# Nanobody mutations at a helical surface of PqqD

An asparagine on a helix of the target, coenzyme PQQ synthesis protein D (PqqD) from Desulfitobacteriaceae, anchored the CDR2 loop of the starting nanobody through hydrogen bonds. All structures and binding outcomes here were computed, and no measured affinity supports them.

Target sequence: MSSKSERIGLDSCVGRPKELPTAEVGGEVVMMSLDKGKYFALDSVGSRIWELMEKPQTVKEIIQCLLEEYEVDEQTCRNNVLEFLNKLDEEGLMELIEDR

Starting nanobody: QVQLQESGGGLVQAGGSLRLSCAASGHSVIINAMGWFRQAPGKEREFVGAIKLLFDVASYADSVKDRFTISRDNAKNTVYLEMNNLKPEDTAVYYCAAHAGASDDYRRPEEYDYWGQGTQVTVSS

In silico complex, binder last:
Amino acid sequence: MSSKSERIGLDSCVGRPKELPTAEVGGEVVMMSLDKGKYFALDSVGSRIWELMEKPQTVKEIIQCLLEEYEVDEQTCRNNVLEFLNKLDEEGLMELIEDR
Amino acid sequence: QVQLQESGGGLVQAGGSLRLSCAASGHSVIINAMGWFRQAPGKEREFVGAIKLLFDVASYADSVKDRFTISRDNAKNTVYLEMNNLKPEDTAVYYCAAHAGASDDYRRPEEYDYWGQGTQVTVSS
Repeated sequence: MSSKSERIGLDSCVGRPKELPTAEVGGEVVMMSLDKGKYFALDSVGSRIWELMEKPQTVKEIIQCLLEEYEVDEQTCRNNVLEFLNKLDEEGLMELIEDR
Repeated sequence: QVQLQESGGGLVQAGGSLRLSCAASGHSVIINAMGWFRQAPGKEREFVGAIKLLFDVASYADSVKDRFTISRDNAKNTVYLEMNNLKPEDTAVYYCAAHAGASDDYRRPEEYDYWGQGTQVTVSS
């Protein structure tokens, strides 16, 4: 879990930031933050989460998809996906999508 | 930048156990996996095991499978290597490493972006 107050929870709706340059290297995502002059790379699981974020989804929906696709216990998936998304948020690599 | 510091090395008799720790500190990056490598004098740095952080999935070199276990503390930036039934051939400097790259190949040292300074493990017969 993050060492700061979480602003992302299971009911949060998340999506990709607008106009974020990305590329695929061997089936895995690389993202470029033009504002920060940095790139960020995701492994296969992180890239799958990124794929699921193509359309706005709640964190709970993302976790449900991952539990169906991977051999992982629910608590590990939940904790680690939230941790991952908080890291993306800190770097400006995801968007919280307000209300629907 | 990520800084990694290993601890827990030492001298132990064959058949004994040690637990190594790797503490991570510094600015956040996206870390995809943490790995353990070792290097004996005159030999190449050798893969020991790695843990993929998203699902805490560990994998190991065949030579240490069933004897070594990687775990991490979910609330801390710390990864552990628990070494059991140690043999003289396990004698080496053990390094912790962090992988922030795109590759899923966690067995190769060149895929790791950040390295600790190493901790010596010596197993006497």

That asparagine, target N80, lay beside a hydrophobic patch comprising V45, I49, L66, Y70, V72 and F84. CDR1 met the target around F40–D43, and CDR3 approached target E28, D43 and S44. Numbering is sequential along each chain and follows no antibody scheme. Mutations always refer to the nanobody, and each step was built on, and compared with, the best design so far.

## L54R + F55S + D104Y + Y106R

Nanobody L54 and F55 covered the hydrophobic patch, while D104 and Y106 hydrogen-bonded to target S44 and D43, respectively. Replacing all four was predicted to diminish binding sharply, and the variant could not be placed reliably. Charged and small polar side chains probably suited the patch poorly, though the CDR3 mutations may have contributed.

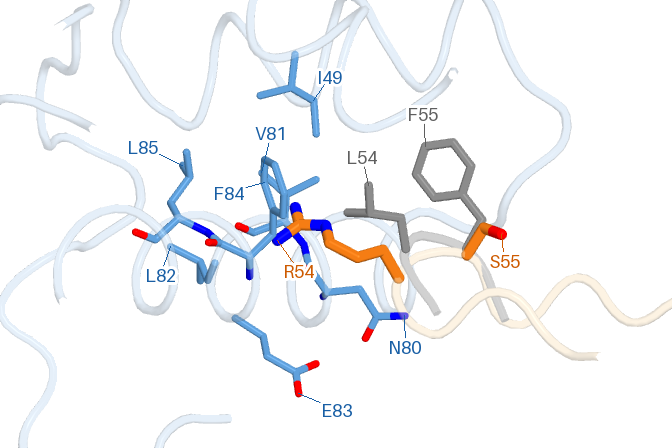
L54R + F55S laid onto the earlier design's pose near target I49, N80 and F84, with old side chains gray, new ones orange and target residues blue. Dashes in these pictures mark polar contacts in a single prediction; some don't hold up in repeat predictions, and the text doesn't count them.

## S28R + L54F

Nanobody S28 grazed target E90 and E91, and L54 rested against target V45, I49 and F84. The variant scored far below the starting design, with no dependable binding mode. Phenylalanine kept the hydrophobic character but may have been too bulky; the arginine's effect could not be separated.

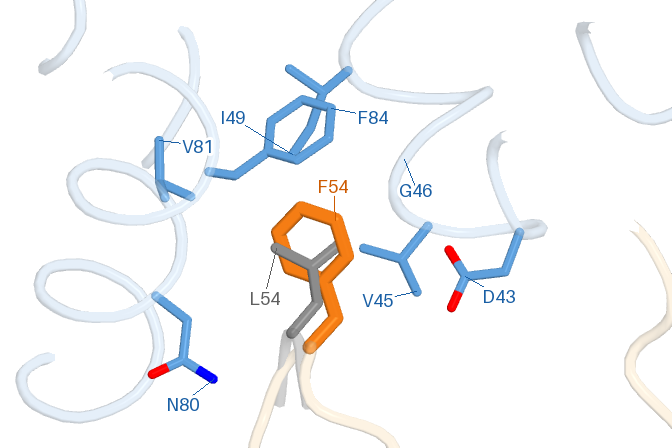
L54F beside target V45, I49, N80 and F84.

## I30L + N32D + S103K + D104F

Nanobody I30 lay on target F40 and L42, and N32 hydrogen-bonded to the target A41 backbone. In CDR3, S103 brushed target E28 and D104 bonded to target S44. The set was expected to hurt badly, and its placement was uncertain. One plausible cause was the negative charge that N32D brought next to target D43.

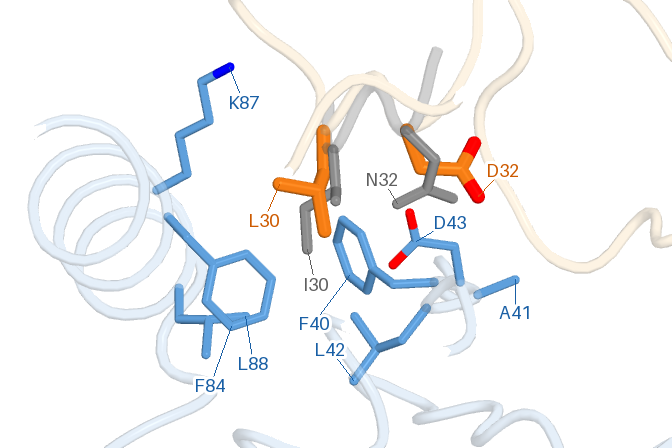
I30L + N32D near target F40, A41, L42 and D43.

## N32T + L53Y

Besides its bond to target A41, nanobody N32 touched target L42 and D43, while the L53 backbone bonded to target N80. Predicted binding fell steeply, leaving no trustworthy model of the complex. Threonine may have been too short to replace the amide's hydrogen bond, or tyrosine may have disturbed CDR2.

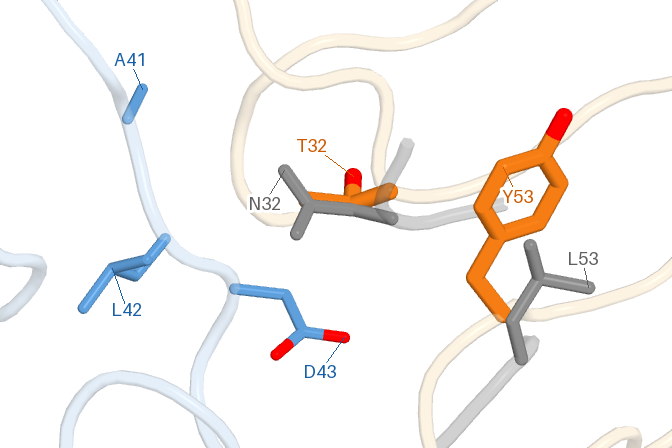
N32T + L53Y with target A41, L42 and D43.

## N32D + L53I + F55Y + Y106T

Nanobody N32, L53 and Y106 hydrogen-bonded to target A41, N80 and D43, respectively, and F55 sat among target V45, L66, Y70, V72 and C77. This combination scored far below the starting design and gave no credible pose. Aspartate lacks asparagine's side-chain donor, and threonine has less reach than tyrosine, so lost hydrogen bonds were one possible explanation.

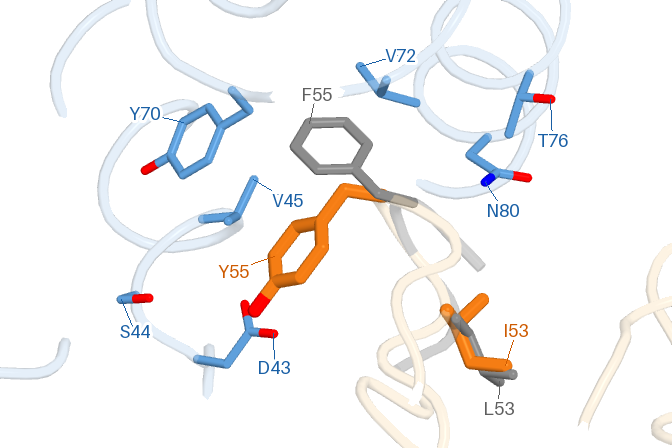
F55Y + L53I near target V45, Y70, V72 and N80.

## V29P + F55S

Nanobody V29 made only glancing contact with target K87, whereas F55 packed extensively into the hydrophobic patch. The pair was predicted to diminish binding greatly, and the docking was unresolved. Serine would leave the ring's space largely empty, although proline might also have distorted CDR1.

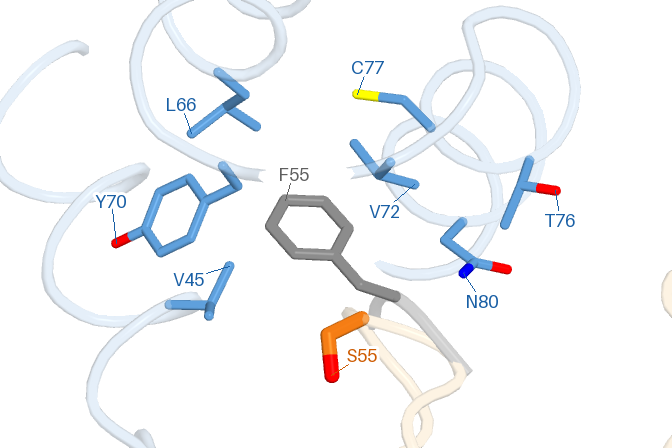
F55S among target V45, L66, Y70, V72 and C77.

## S28Y + I30F

Nanobody S28 lay at the fringe by target E90 and E91, and I30 contacted target F40 and L42. The variant scored below the starting design. Y28 made a backbone hydrogen bond with target K38, and F30 additionally reached target K87, L88 and L93. However, nanobody D56 lost its bond to target N80, and D104 its bond to the target S44 backbone. The larger residues may have shifted the nanobody, trading polar anchors for local packing.

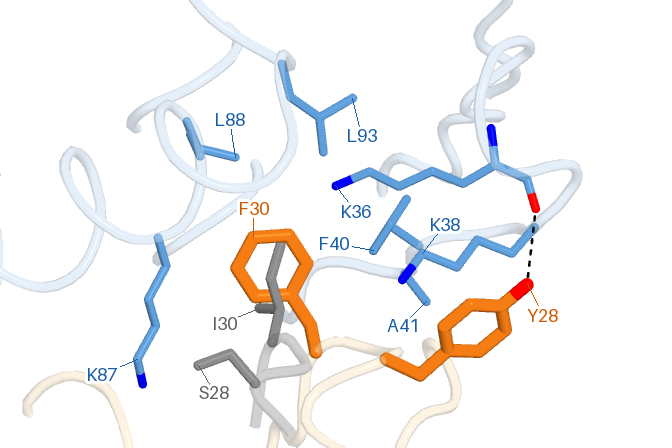
I30F + S28Y near target K38, F40, K87, L88 and L93.

## S28D + L53Y + F55Y + D56S

Nanobody S28 skimmed target E90 and E91, L53 and D56 bonded to target N80, and F55 occupied the hydrophobic patch. Together the mutations were expected to hurt severely, and no reliable pose emerged. A hydroxyl at position 55 may have been costly to bury, and D28 may have been repelled by the target glutamates.

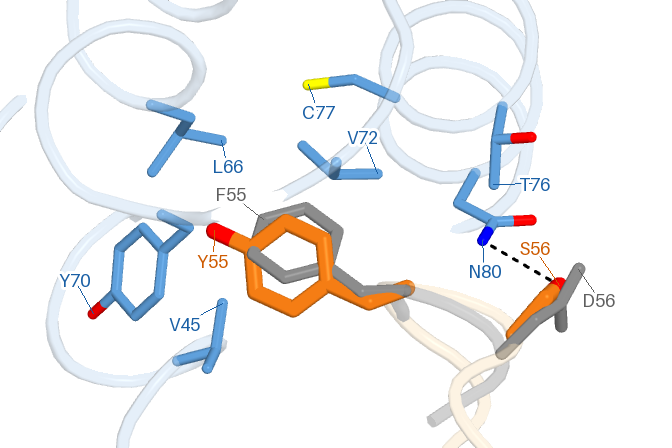
F55Y + D56S near target V45, Y70, T76 and N80.

## I30V + G101D

Nanobody I30 leaned on target F40 and L42, and G101 just reached target A41. The result scored far below the starting design, with its orientation undetermined. Valine offered less packing surface, and aspartate added bulk and charge near an acidic stretch of the target; either could have been responsible.

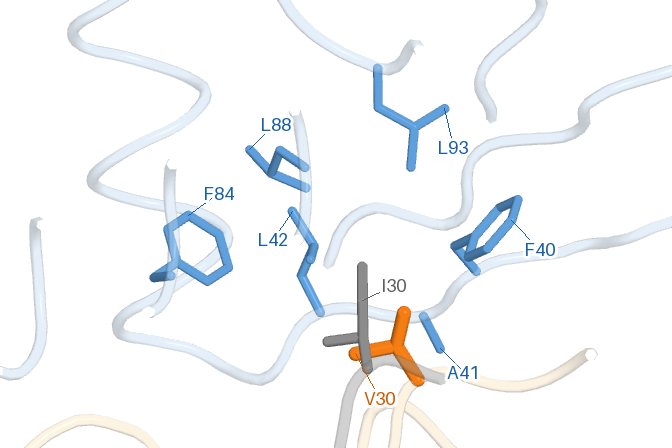
I30V beside target F40, L42, F84 and L88.

## S28Y + V29G

Both positions were peripheral, with nanobody S28 near target E90 and E91, and V29 near target K87. The pair was predicted to boost binding and was carried forward. Y28 and G29 touched the target only lightly, but nanobody H27 gained a hydrogen bond to target E91, and I30 exchanged target L42 for K87. Nanobody D104 lost its bonds to target S44. Glycine may have let CDR1 settle against the helix; Y28 had also appeared with I30F, so it did not guarantee a gain.

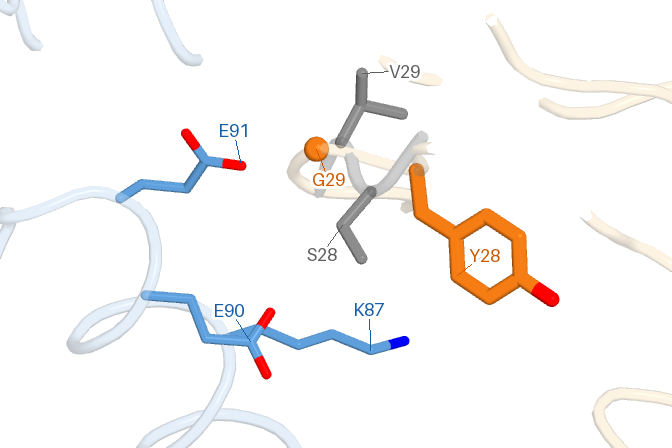
S28Y + V29G near target K87, E90 and E91.

## V57T + R107G

Neither nanobody V57 nor R107 had a persistent target contact. The variant scored above the best design so far, and both mutations were kept. The new residues also stayed clear of the target, and nanobody F55 lost contact with target C77. The contacts did not explain the gain.

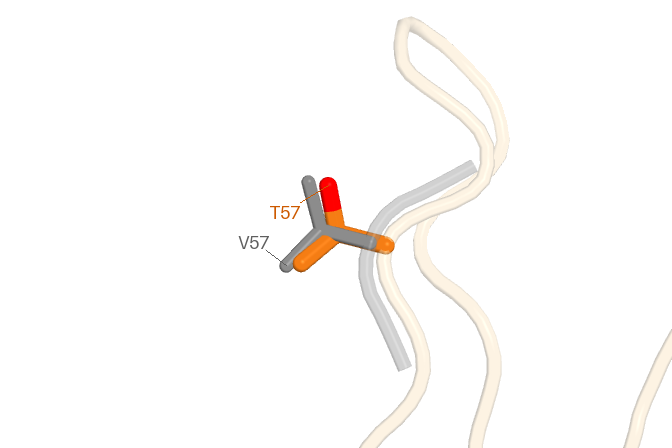
V57T, with no target residue close enough to be drawn.

## Y28G + N32D + L54V + G101R

Nanobody Y28 and G101 grazed target K87 and A41, respectively. N32 bonded to the backbones of target A41 and D43, and L54 packed on target V45, I49 and F84. The set was predicted to diminish binding drastically and could not be docked convincingly. N32D again removed a donor, and valine may have underfilled the leucine's site, but neither effect was isolated.

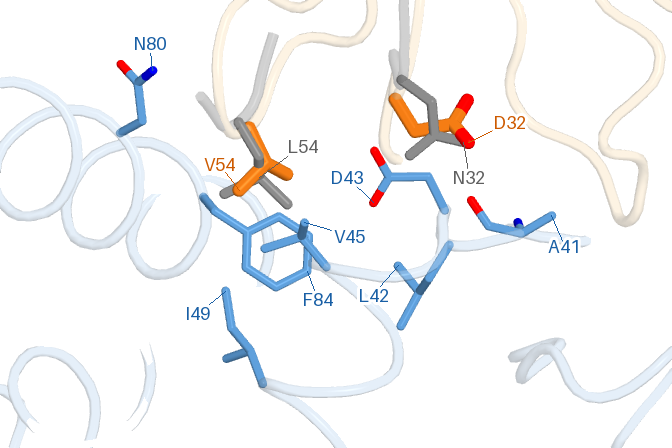
L54V + N32D near target A41, D43, V45, I49 and F84.

## K52R + E111N

Nanobody K52 only just met target D43, and E111 had no lasting contact. The variant scored level with the best design so far and was not retained. R52 formed a salt bridge with target D43 and packed on target V45. Backbone bonding to target N80 moved from nanobody L53 and L54 to F55, and N32 lost its bond to the target D43 backbone. These gains and losses may have cancelled.

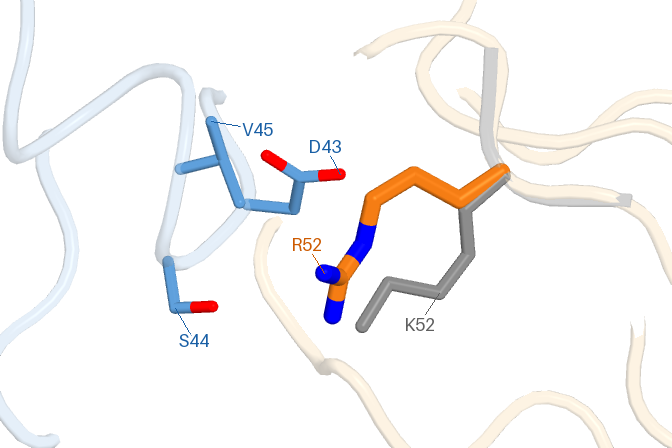
K52R beside target D43, S44 and V45.

## Y28T + M34V + K52R + A102G

Nanobody Y28 and K52 lightly touched target K87 and D43, respectively, A102 packed on target E28, and M34 had no stable contact. The combination was expected to help and became the best design so far. T28 hydrogen-bonded to target K87, and G102 skimmed target E28 and A41–S44, while V34 stayed off the interface. R52 again paired with target D43, with the same rearrangement around target N80. Because K52R had brought no gain alongside E111N, the other mutations probably contributed.

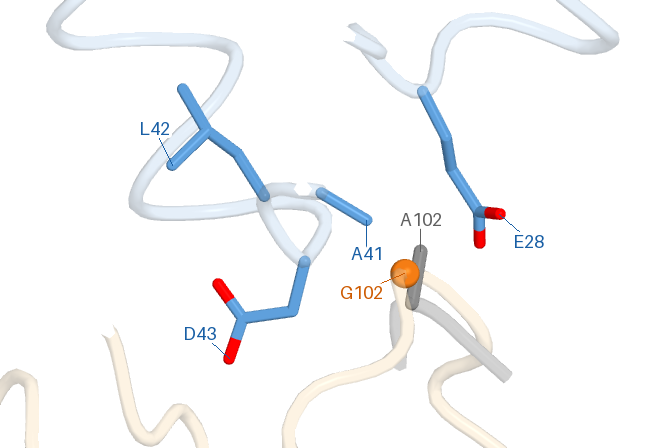
A102G near target E28, A41, L42 and D43.

## R52L + S103H

Nanobody R52 held the salt bridge to target D43 and lay against target V45, while S103 brushed target E28. The variant scored far below the best design so far. L52 made no sustained contact, and H103 remained marginal. Backbone-mediated bonds from nanobody D56 to target N80 and from D104 to target S44 also disappeared. Since lysine and arginine were both tolerated, losing a long, positive side chain beside target D43 was the likelier cause.

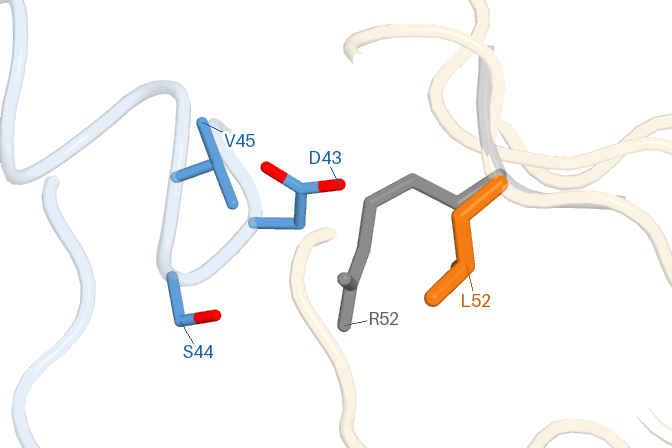
R52L near target D43, S44 and V45.

## H99L + D105P

Nanobody H99 and D105 did not engage the target consistently. Their replacement was predicted to leave binding about unchanged and was not adopted. The new residues likewise stayed clear. Nanobody S103 gained a hydrogen bond to target E28, perhaps offset by losses that included the D56 backbone bond to target N80.

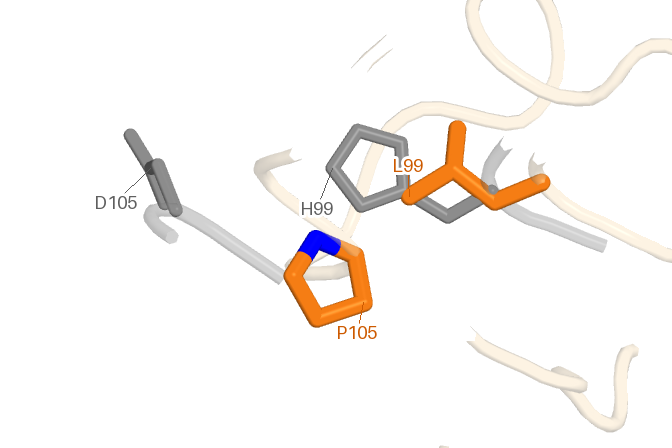
H99L + D105P, with no target residue near enough to show.

## R108E + E111N

Nanobody R108 and E111 both lacked regular target contacts. This pair was expected neither to help nor to hurt appreciably, and it was not kept. The interface was unchanged, suggesting that charge in this part of CDR3 mattered little.

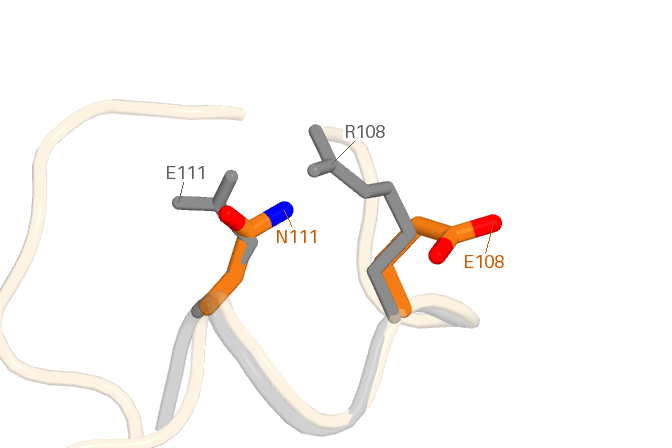
R108E + E111N, with no target residue within drawing range.

## T28Q + L53Q + F55I + G102H

Nanobody T28 bonded to target K87, L53 grazed target N80, and G102 skimmed target E28 and A41–S44. F55 filled the hydrophobic patch and bonded to target N80 through its backbone. The variant scored far below the best design so far. I55 kept target V45, Y70 and V72 but lost L66, C77 and N80, and Q28 lost the bond to target K87. New backbone bonds from Q53 and L54 to target N80, and packing of H102 on target V25, evidently did not compensate. Isoleucine probably covered the patch less well than the ring.

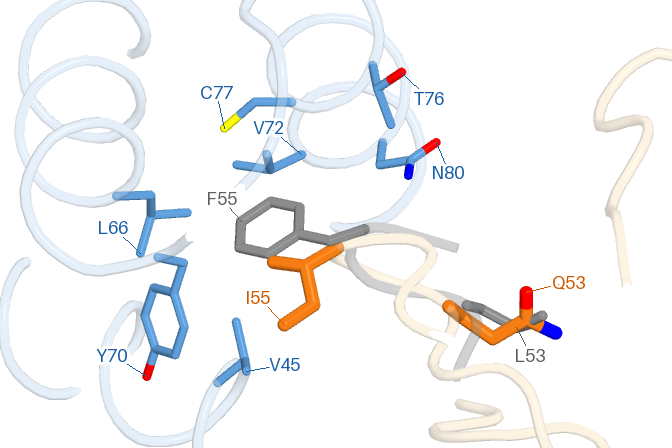
F55I + L53Q near target V45, L66, Y70, V72, C77 and N80.

## H27Y + L53Y + L54M + F55T

Nanobody H27 hydrogen-bonded to target E91, L53 brushed target N80, and L54 and F55 shared the hydrophobic patch. The mutations were predicted to diminish binding heavily, and the pose became uncertain. A small polar residue at position 55 again seemed a poor match, although its neighbours changed too.

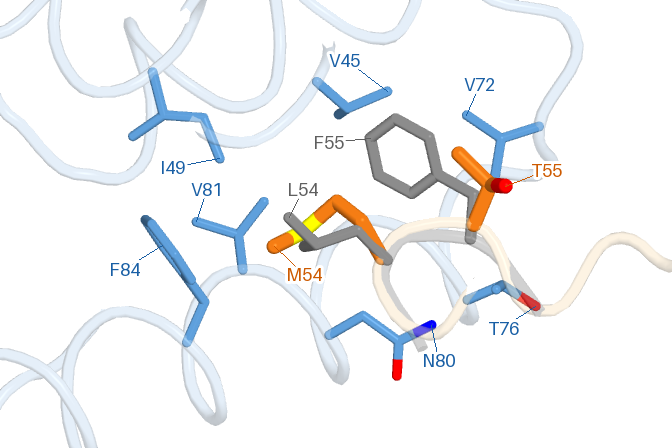
L54M + F55T near target V45, I49, V72, N80 and F84.

## The resulting design

The best design overall arose at the Y28T + M34V + K52R + A102G step. It differed from the start by S28T + V29G + M34V + K52R + V57T + A102G + R107G and scored far above it, with a confidently predicted interface.

Final nanobody: QVQLQESGGGLVQAGGSLRLSCAASGHTGIINAVGWFRQAPGKEREFVGAIRLLFDTASYADSVKDRFTISRDNAKNTVYLEMNNLKPEDTAVYYCAAHAGGSDDYGRPEEYDYWGQGTQVTVSS

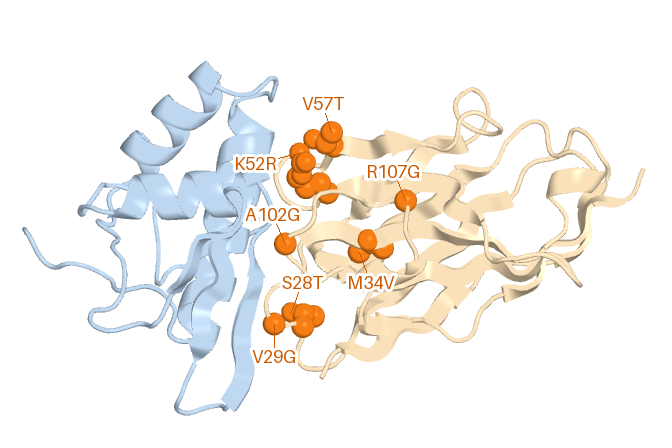
The final complex, with the target pale blue, the nanobody pale orange and side chains that differ from the start as orange spheres.

## What the predictions favored

The predictions favored a hydrophobic CDR2 tip: leucine at nanobody position 54 against target V45, I49 and F84, and phenylalanine at 55 against target V45, L66, Y70, V72 and C77. The adjoining backbone hydrogen-bonded to target N80. Target D43 was best matched by a long, positive side chain at nanobody position 52, with Y106 supplying a hydrogen bond. Nanobody D104 bonded to target S44 despite nearby negative charges, and framework R72 paired with target E83.

In CDR1, the preferred arrangement had N32 bonding to the target A41 backbone and I30 packing on target F40, K87 and L88. Nanobody H27 and T28 provided polar partners for target E91 and K87, and glycine was accommodated at positions 29 and 102.

The predictions argued against resizing or adding polarity to nanobody L54 and F55, replacing I30 or N32, adding acidic residues near target D43, and removing the positive charge at position 52. Each such change came with other mutations, so these cautions rest on patterns and chemistry, not on single substitutions.